# A minibinder against a DUF3168 domain-containing protein

The starting design is a 79-residue minibinder that lays its β-strands against a DUF3168 domain-containing protein from Hyphomicrobiales. Every structure and outcome here is computed, and none has been tested by experiment.

Target sequence: MAPDRALQRALLARFLAEPALLALVPAANIIDGDGAPQRFPSILFGEGQAVREPQSLCGRERRLYATLHVWTKSAPLARDIADGIVAAVEGATLPLEGGHRAVTAIVSSSRLLRDPDGETSHGVVTVESLVEVAR

Starting design: GVHELKEAAKRDARRRAEEIARELYGDRVRLIWLEYTFTFPLEDGRYRFYVFFFVLLKDGELYLYVFFYIDDEYIEVRH

Predicted complex (target, then binder):
């Protein structure tokens, strides 16, 4: 399994195991997909990217970028969900499938965007993880 | 249809993201990638597209650019 897919699956599993987050977002609305959200509130996974770490001693480390798109009808709720994502990501070890190991995982940025035509709020939360790739 | 319009918006957004990256960051750019596309149908039958691009610099700085379209017409960029 590619390390970026392993990270996204680990993040999904972590969110589905976090009661504080599930109090804000129904489990069924935390999904891997693209396009317009069909339910509110929701968390959708964006396209991830894996980049070779330039100073990796053995060439086995990758810096992974994973993006979560938070969709709500309320800006305060979008902020609360983003805070829940931070707590979930930074409050636990992320076991990765495929023999990969998450050395670090942090939320490196969080932005709130508003739809100019409506009351829809859109949070973009970026997770940055240094991952040791399986042998 | 909507697929053709979305693909046109994505192509235009990539061109704009590459131009912005070249102008602002030059050879500091490590990678540019399409992160997400949001499609929203409008009441009048047109489509709104948000096209998200990341620009990663060699020093690790990461910038998000959001390109805004109605059908195949570019409206604006936010960052």
């Amino acid at each position: 399994m590619a390390p970026d897919r392993a990270l996204q699956r680990a993040l999904l599993a972590r969110f589905l195991a976090e009661p504080a987050l599930l109090a804000l977002v129904p489990a069924a609305n935390i999904i891997d997909g693209d396009g317009a959200p069909q339910r509110f509130p929701s968390i959708l996974f964006g396209e991830g990217q894996a980049v070779r770490e330039p100073q990796s001693l053995c060439g086995r480390e990758r810096r992974l970028y994973a993006t979560l798109h938070v969709w709500t009808k309320s800006a305060p709720l979008a902020r609360d969900i983003a805070d829940g994502i931070v707590a979930a990501v930074e409050g636990a070890t992320l076991p990765l499938e495929g023999g990969h190991r998450a050395v670090t995982a942090i939320v490196s940025s969080s932005r709130l965007l508003r739809d100019p035509d409506g009351e829809t709020s859109h949070g973009v939360v970026t997770v940055e993880s240094l991952v040791e790739v399986a042998r | 249809g909507v697929h053709e319009l979305k693909e046109a918006a994505k192509r235009d957004a990539r061109r704009r993201a590459e131009e912005i990256a070249r102008e602002l960051y030059g050879d500091r750019v490590r990678l540019i990638w399409l992160e997400y596309t949001f499609t929203f149908p409008l009441e009048d039958g047109r489509y709104r597209f948000y096209v998200f691009f990341f620009v990663l610099l060699k020093d690790g700085e990461l910038y998000l650019y959001v390109f805004f379209y109605i059908d195949d017409e570019y409206i604006e960029v936010r960052h």

The binder's first strand pairs with the target through a backbone hydrogen bond from its E35 to target E47, with binder W33, Y36 and F38 resting on the surface to either side. The second and third strands bring hydrophobic side chains against the target's sheet, while binder R48, Y50, F68 and R78 meet the target loop running from R114 to D117.

Each variant makes one change to the best design so far, called the reference, and is compared with it.

## Y36→A

On the first strand, binder Y36 touches target D34, G46 and H69 and hydrogen-bonds to the backbone of G35. Would an alanine variant be preferred for engaging the target?

Yes, it is predicted to bind better, and it becomes the reference. Alanine touches only H69 and binder F38 leaves target P37, but binder T39 gains a backbone hydrogen bond with target A36. Removing the ring may let the backbones settle together.

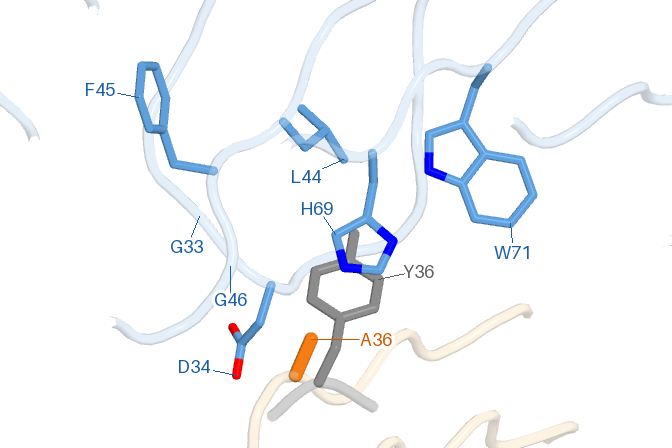
Y36→A near target D34, G46 and H69, with the old side chain gray, the new one orange and target residues blue. In every panel, a dashed line is a polar contact in that particular model; the text goes by what most predictions agree on, which may be fewer bonds.

## F68→Y

Binder F68, on the third strand, rests against target P116. Does tyrosine improve recognition of the target?

No, predicted recognition is about the same, and the reference stays. Tyrosine still meets P116, though binder T39 loses its backbone bond to target A36. Either ring seems able to cover the proline.

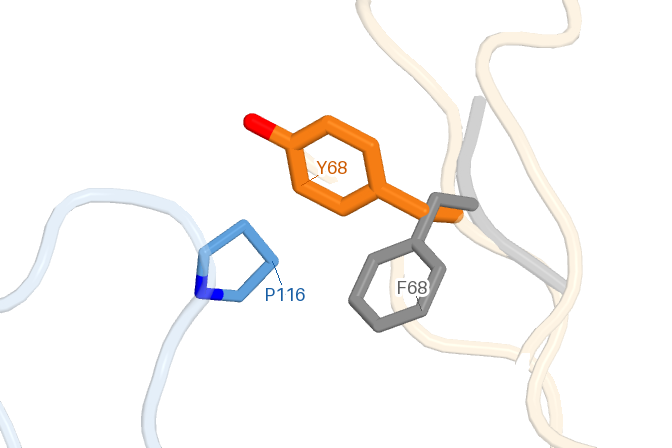
F68→Y beside target P116.

## F38→I

In the reference, first-strand F38 lies against target L44, H69 and W71. Which binds more strongly, an isoleucine variant or the reference?

The reference does, by prediction. Isoleucine reaches only W71, while binder A36 loses target H69 and binder Y50 loses target W71. A short, branched side chain probably cannot span the surface that a flat ring covers.

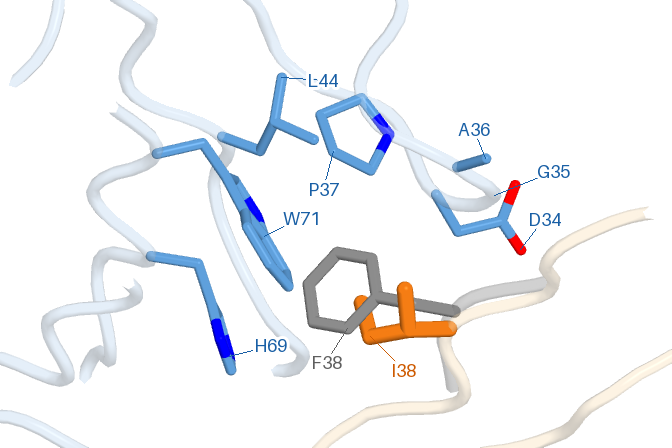
F38→I among target L44, H69 and W71.

## R78→Y

On the fourth strand, binder R78 hydrogen-bonds to the backbone of target R114. Is a tyrosine variant a stronger or weaker binder?

Neither, as it is modelled about on par with the reference, which stays. Tyrosine trades the hydrogen bond for contact with target L113, which binder F52 gives up, and binder R30 now meets target P54. These gains and losses may cancel.

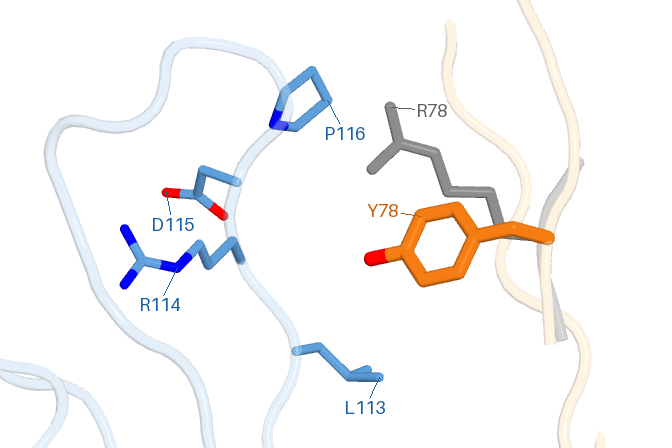
R78→Y beside target L113 and R114.

## E35→D

Besides pairing with target E47, binder E35 touches and hydrogen-bonds to target T67 and H69. Would you keep or drop a variant with aspartate, one carbon shorter?

Keep it, because predicted binding improves, making this the reference. Aspartate retains those bonds, adds others to the backbone of target E47 and G48, and lies against G46 and T67. Binder W33 also gains a bond to G48, although binder T39 loses its bond to target A36. The shorter carboxylate likely fits the tight space beside the paired backbones better.

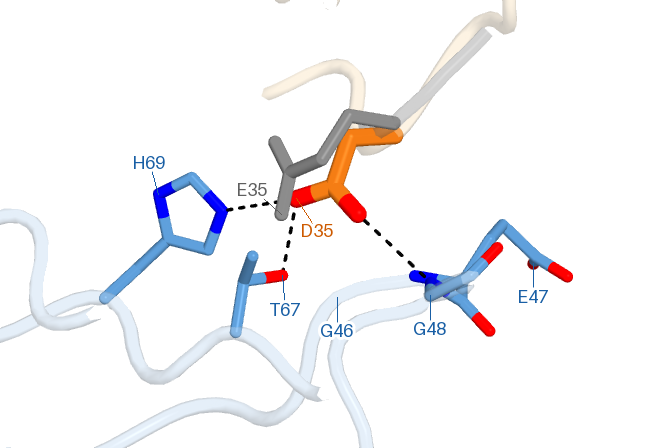
E35→D with target G46, E47, G48, T67 and H69.

## R78→Q

Binder R78 offers its hydrogen bond to the backbone of target R114 from a charged side chain. Does a variant with neutral glutamine hold on more tightly?

Seemingly not: its modelled grip is similar, so arginine stays. Glutamine makes the same bond and leans on R114, suggesting that the charge is dispensable. Elsewhere, binder T39 gains a backbone bond with target G35, while binder W33 and D35 lose touch with target G48 and G46, respectively.

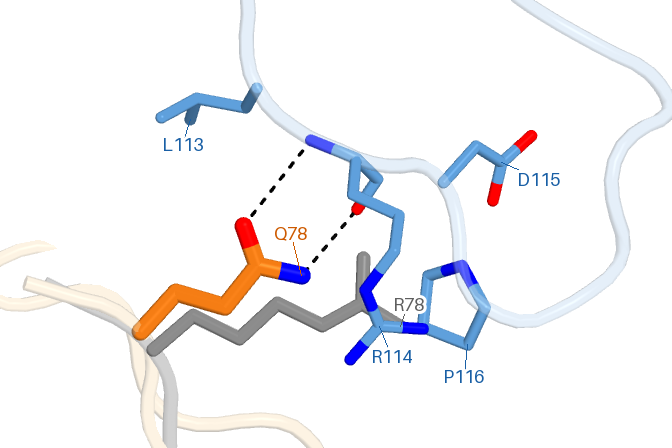
R78→Q alongside target L113 through P116.

## F52→V

Binder F52, on the second strand, contacts target H69, L113 and H122. Would a variant with the smaller valine be preferred over the reference?

Yes, it is expected to bind better and becomes the new reference. Valine touches only H69, but binder V66 now reaches target L113. The ring may have been crowding this patch, though the contacts alone do not settle the cause.

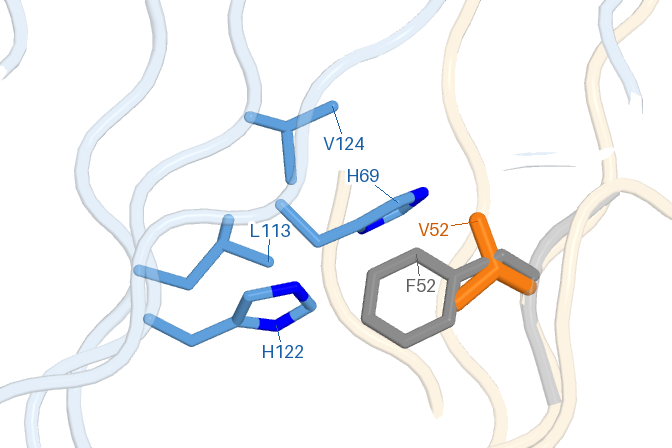
F52→V among target H69, L113, H122 and V124.

## F68→Y with V52 in place

Binder F68 still sits against target P116. Does tyrosine confer better recognition in this setting?

No, computed recognition is essentially unaffected, and phenylalanine stays. Tyrosine touches target D115 as well as P116, and binder F40 meets the target's own F40, while binder R78 leaves P116. The hydroxyl again appears to add little.

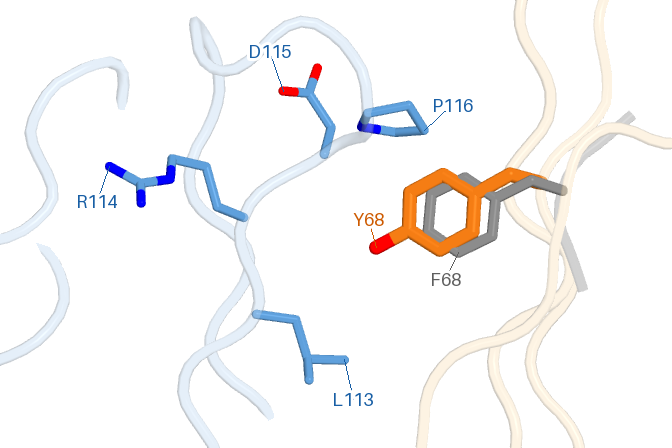
F68→Y near target D115 and P116.

## F38→N

Binder F38 now nestles among target P37, L44, H69, W71 and H122. Rank an asparagine variant against the reference: which binds more strongly?

The reference is predicted to be stronger. Asparagine keeps P37 and W71, even hydrogen-bonding to the latter, and binder F40 meets target F40. But contact with L44, H69 and H122 is gone, and a polar bond apparently cannot repay the lost packing.

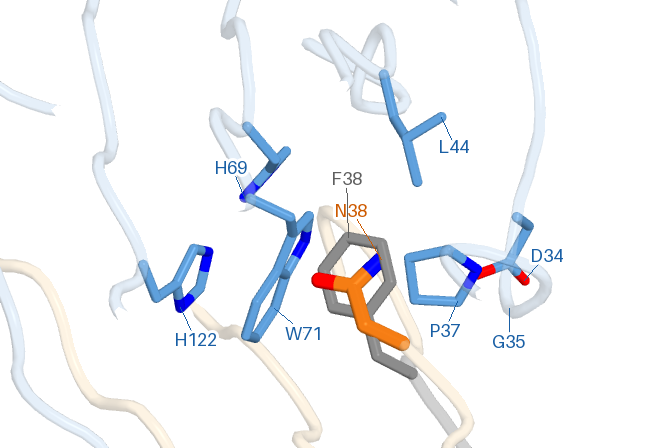
F38→N among target P37, L44, H69, W71 and H122.

## Y50→F

On the second strand, binder Y50 touches target W71 and P116 and hydrogen-bonds to D115. Is a phenylalanine variant, lacking the hydroxyl, stronger or weaker?

Neither, since predicted binding is about level, and tyrosine stays. The new ring touches W71 and D115 without the hydrogen bond, which therefore seems to contribute little. Binder F40 gains target Q38 and F40, while binder F38 loses target P37 and binder R78 loses target P116.

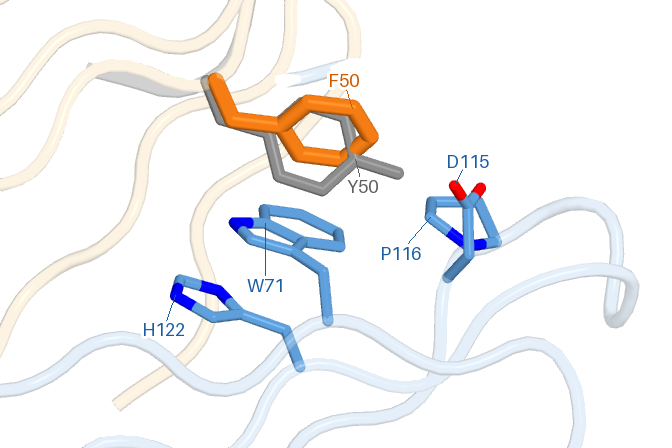
Y50→F with target W71, D115 and P116.

## F38→L

Leucine is hydrophobic, like the binder's F38 ring that spans target P37, L44, H69, W71 and H122. Would you keep this variant or drop it?

Drop it, for predicted binding suffers greatly. Leucine holds only W71, so hydrophobicity without the ring's shape seems insufficient. The contacts do not explain why the penalty is so large.

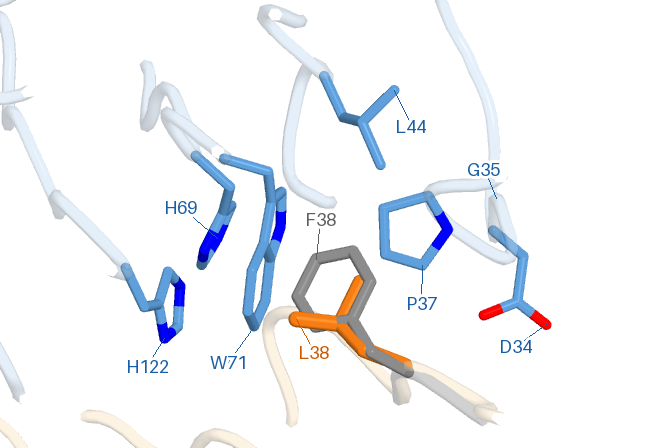
F38→L among target P37, L44, H69, W71 and H122.

## T37→S

Binder T37, on the first strand, only grazes target D34 and G35. Does a serine variant hold the target more tightly?

Seemingly not, as its computed grip stays similar, and threonine remains. Serine just brushes G35, and binder F40 picks up target F40. The missing methyl group probably does little at the interface.

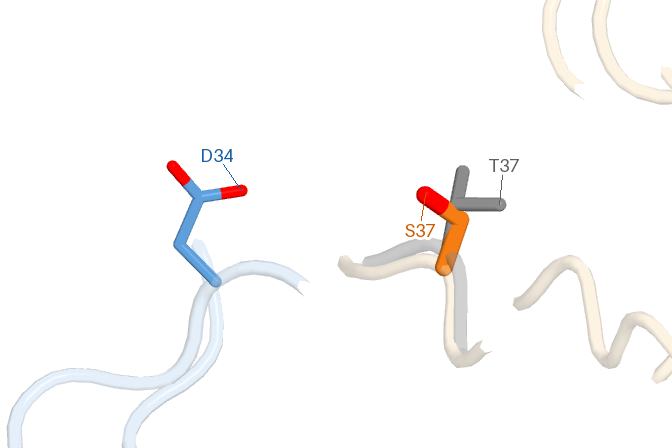
T37→S near target D34.

## R78→Q with V52 in place

Binder R78 now rests on target P116 as well as bonding to the backbone of R114. Would glutamine be preferred here?

No, neither version is predicted to bind better, so the reference stands. Glutamine keeps the bond and loses P116, while binder F40 gains target F40. This position appears tolerant.

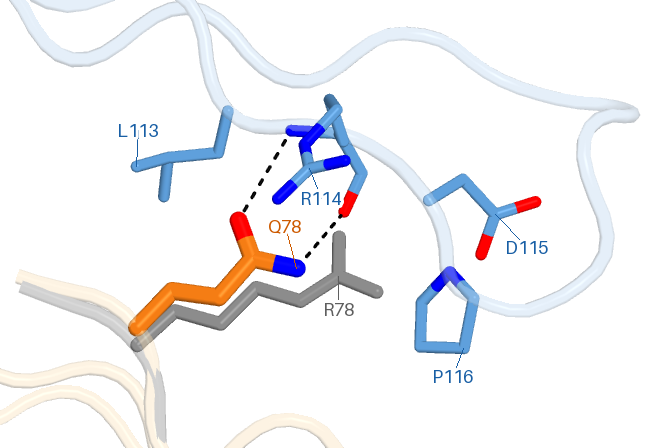
R78→Q beside target R114 and P116.

## F38→M

Methionine puts a flexible chain where binder F38 meets target P37, L44, H69, W71 and H122. Does it improve recognition?

No, modelled recognition worsens, and phenylalanine stays. Methionine reaches L44 and W71 but misses the rest. Length, it seems, does not replace a broad, rigid face.

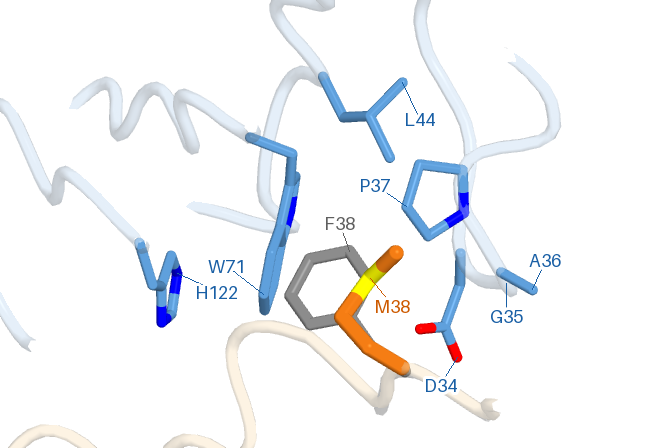
F38→M among target P37, L44, W71 and H122.

## G60→V

Binder G60, on the third strand, makes only glancing contact with target Y65. Which binds more strongly, a valine variant or the reference?

The reference, by a wide predicted margin. Valine finds no lasting target contact. Binder R30 loses target V51 and its bond to the backbone of R52, and binder F38 loses target P37, although binder F40 gains target Q38. Glycine allows backbone shapes that valine resists, so the change may alter how the whole binder sits.

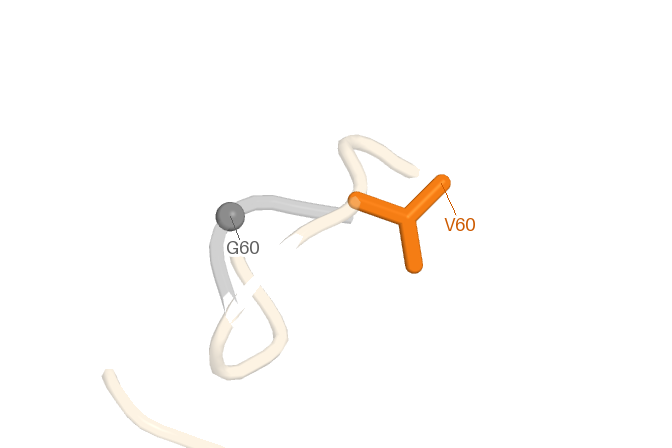
G60→V with the old binder laid onto the new pose and no target residue near enough to draw.

## D35→Q

Binder D35 hydrogen-bonds to target T67 and H69 and to the backbone of E47 and G48. Is a glutamine variant a stronger or weaker binder?

Weaker, according to the prediction, so aspartate stays. Glutamine still bonds to E47 and H69 and now reaches the backbone of T67, but both it and binder W33 lose target G48. New contacts from binder A36 and F40 do not make up the difference. The longer, neutral side chain probably fits this polar site less well.

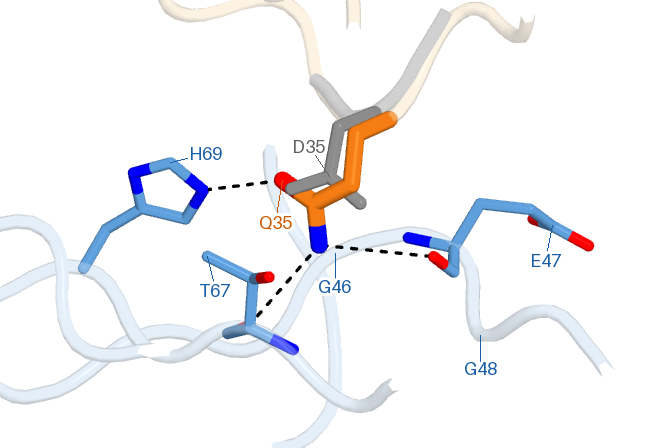
D35→Q with target E47, G48, T67 and H69.

## F38→I with D35 and V52 in place

In this reference, binder F38 touches target P37 and H122 along with L44, H69 and W71. Would you keep or drop isoleucine in these surroundings?

Drop it, as binding is expected to suffer. Isoleucine again reaches only W71, while binder F40 gains target F40 and binder R78 loses target P116. The preference for the ring seems to survive the changes around it.

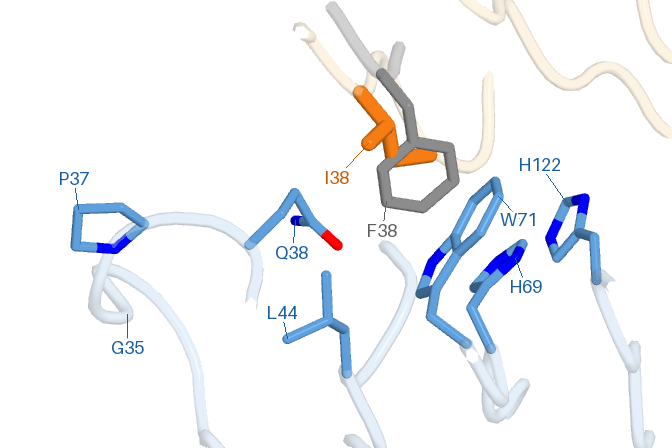
F38→I among target P37, L44, H69, W71 and H122.

## D35→A

Alanine removes the carboxylate from binder D35, which bonds to target E47, G48, T67 and H69. Does this variant hold on more tightly?

Seemingly not: its predicted grip loosens, and aspartate stays. Alanine retains only the backbone pairing with E47, and binder W33 shifts its hydrogen bond from target G48 to E47. The side chain's bonds likely add something that pairing alone cannot supply.

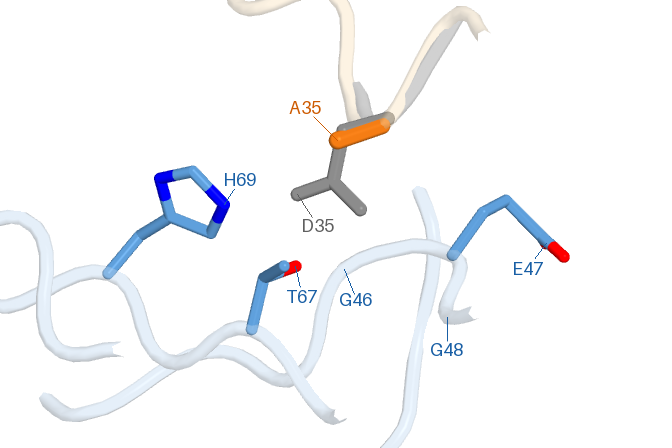
D35→A with target G46, E47, G48, T67 and H69.

## What this target wants from a binder

The best design overall carries Y36→A, E35→D and F52→V. It is predicted to bind far better than the start, with a confidently modelled interface.

Final design: GVHELKEAAKRDARRRAEEIARELYGDRVRLIWLDATFTFPLEDGRYRFYVVFFVLLKDGELYLYVFFYIDDEYIEVRH

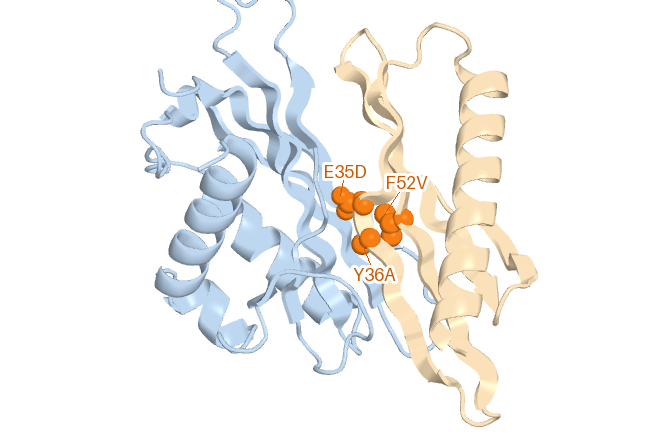
The whole final complex, with the target pale blue, the binder pale orange and side chains that differ from the start as orange spheres.

The predictions favor a first strand that pairs with the target's backbone and presents two well-matched side chains. Binder position 35 does best with a short carboxylate, which bonds to target T67 and H69 and the backbone of E47 and G48. Position 38 does best with phenylalanine, whose ring spans target P37, L44, H69, W71 and H122. Nearby, smaller residues are favored, with alanine at binder position 36 and valine at 52 each touching target H69. A large side chain with more partners is not automatically the better choice.

Around this core, binder W33, L56 and L62 cover target Y65, and binder R48 forms a salt bridge with target D117, although no variant tests these positions. The predictions leave room for either phenylalanine or tyrosine at binder positions 50 and 68, threonine or serine at 37, and arginine, glutamine or tyrosine at 78.

They advise against aliphatic or small polar replacements at binder position 38, lengthening or removing the acidic side chain at 35, and restoring the bulky rings at 36 and 52. They also strongly favor glycine over valine at 60, a reminder that a residue can matter while hardly meeting the target.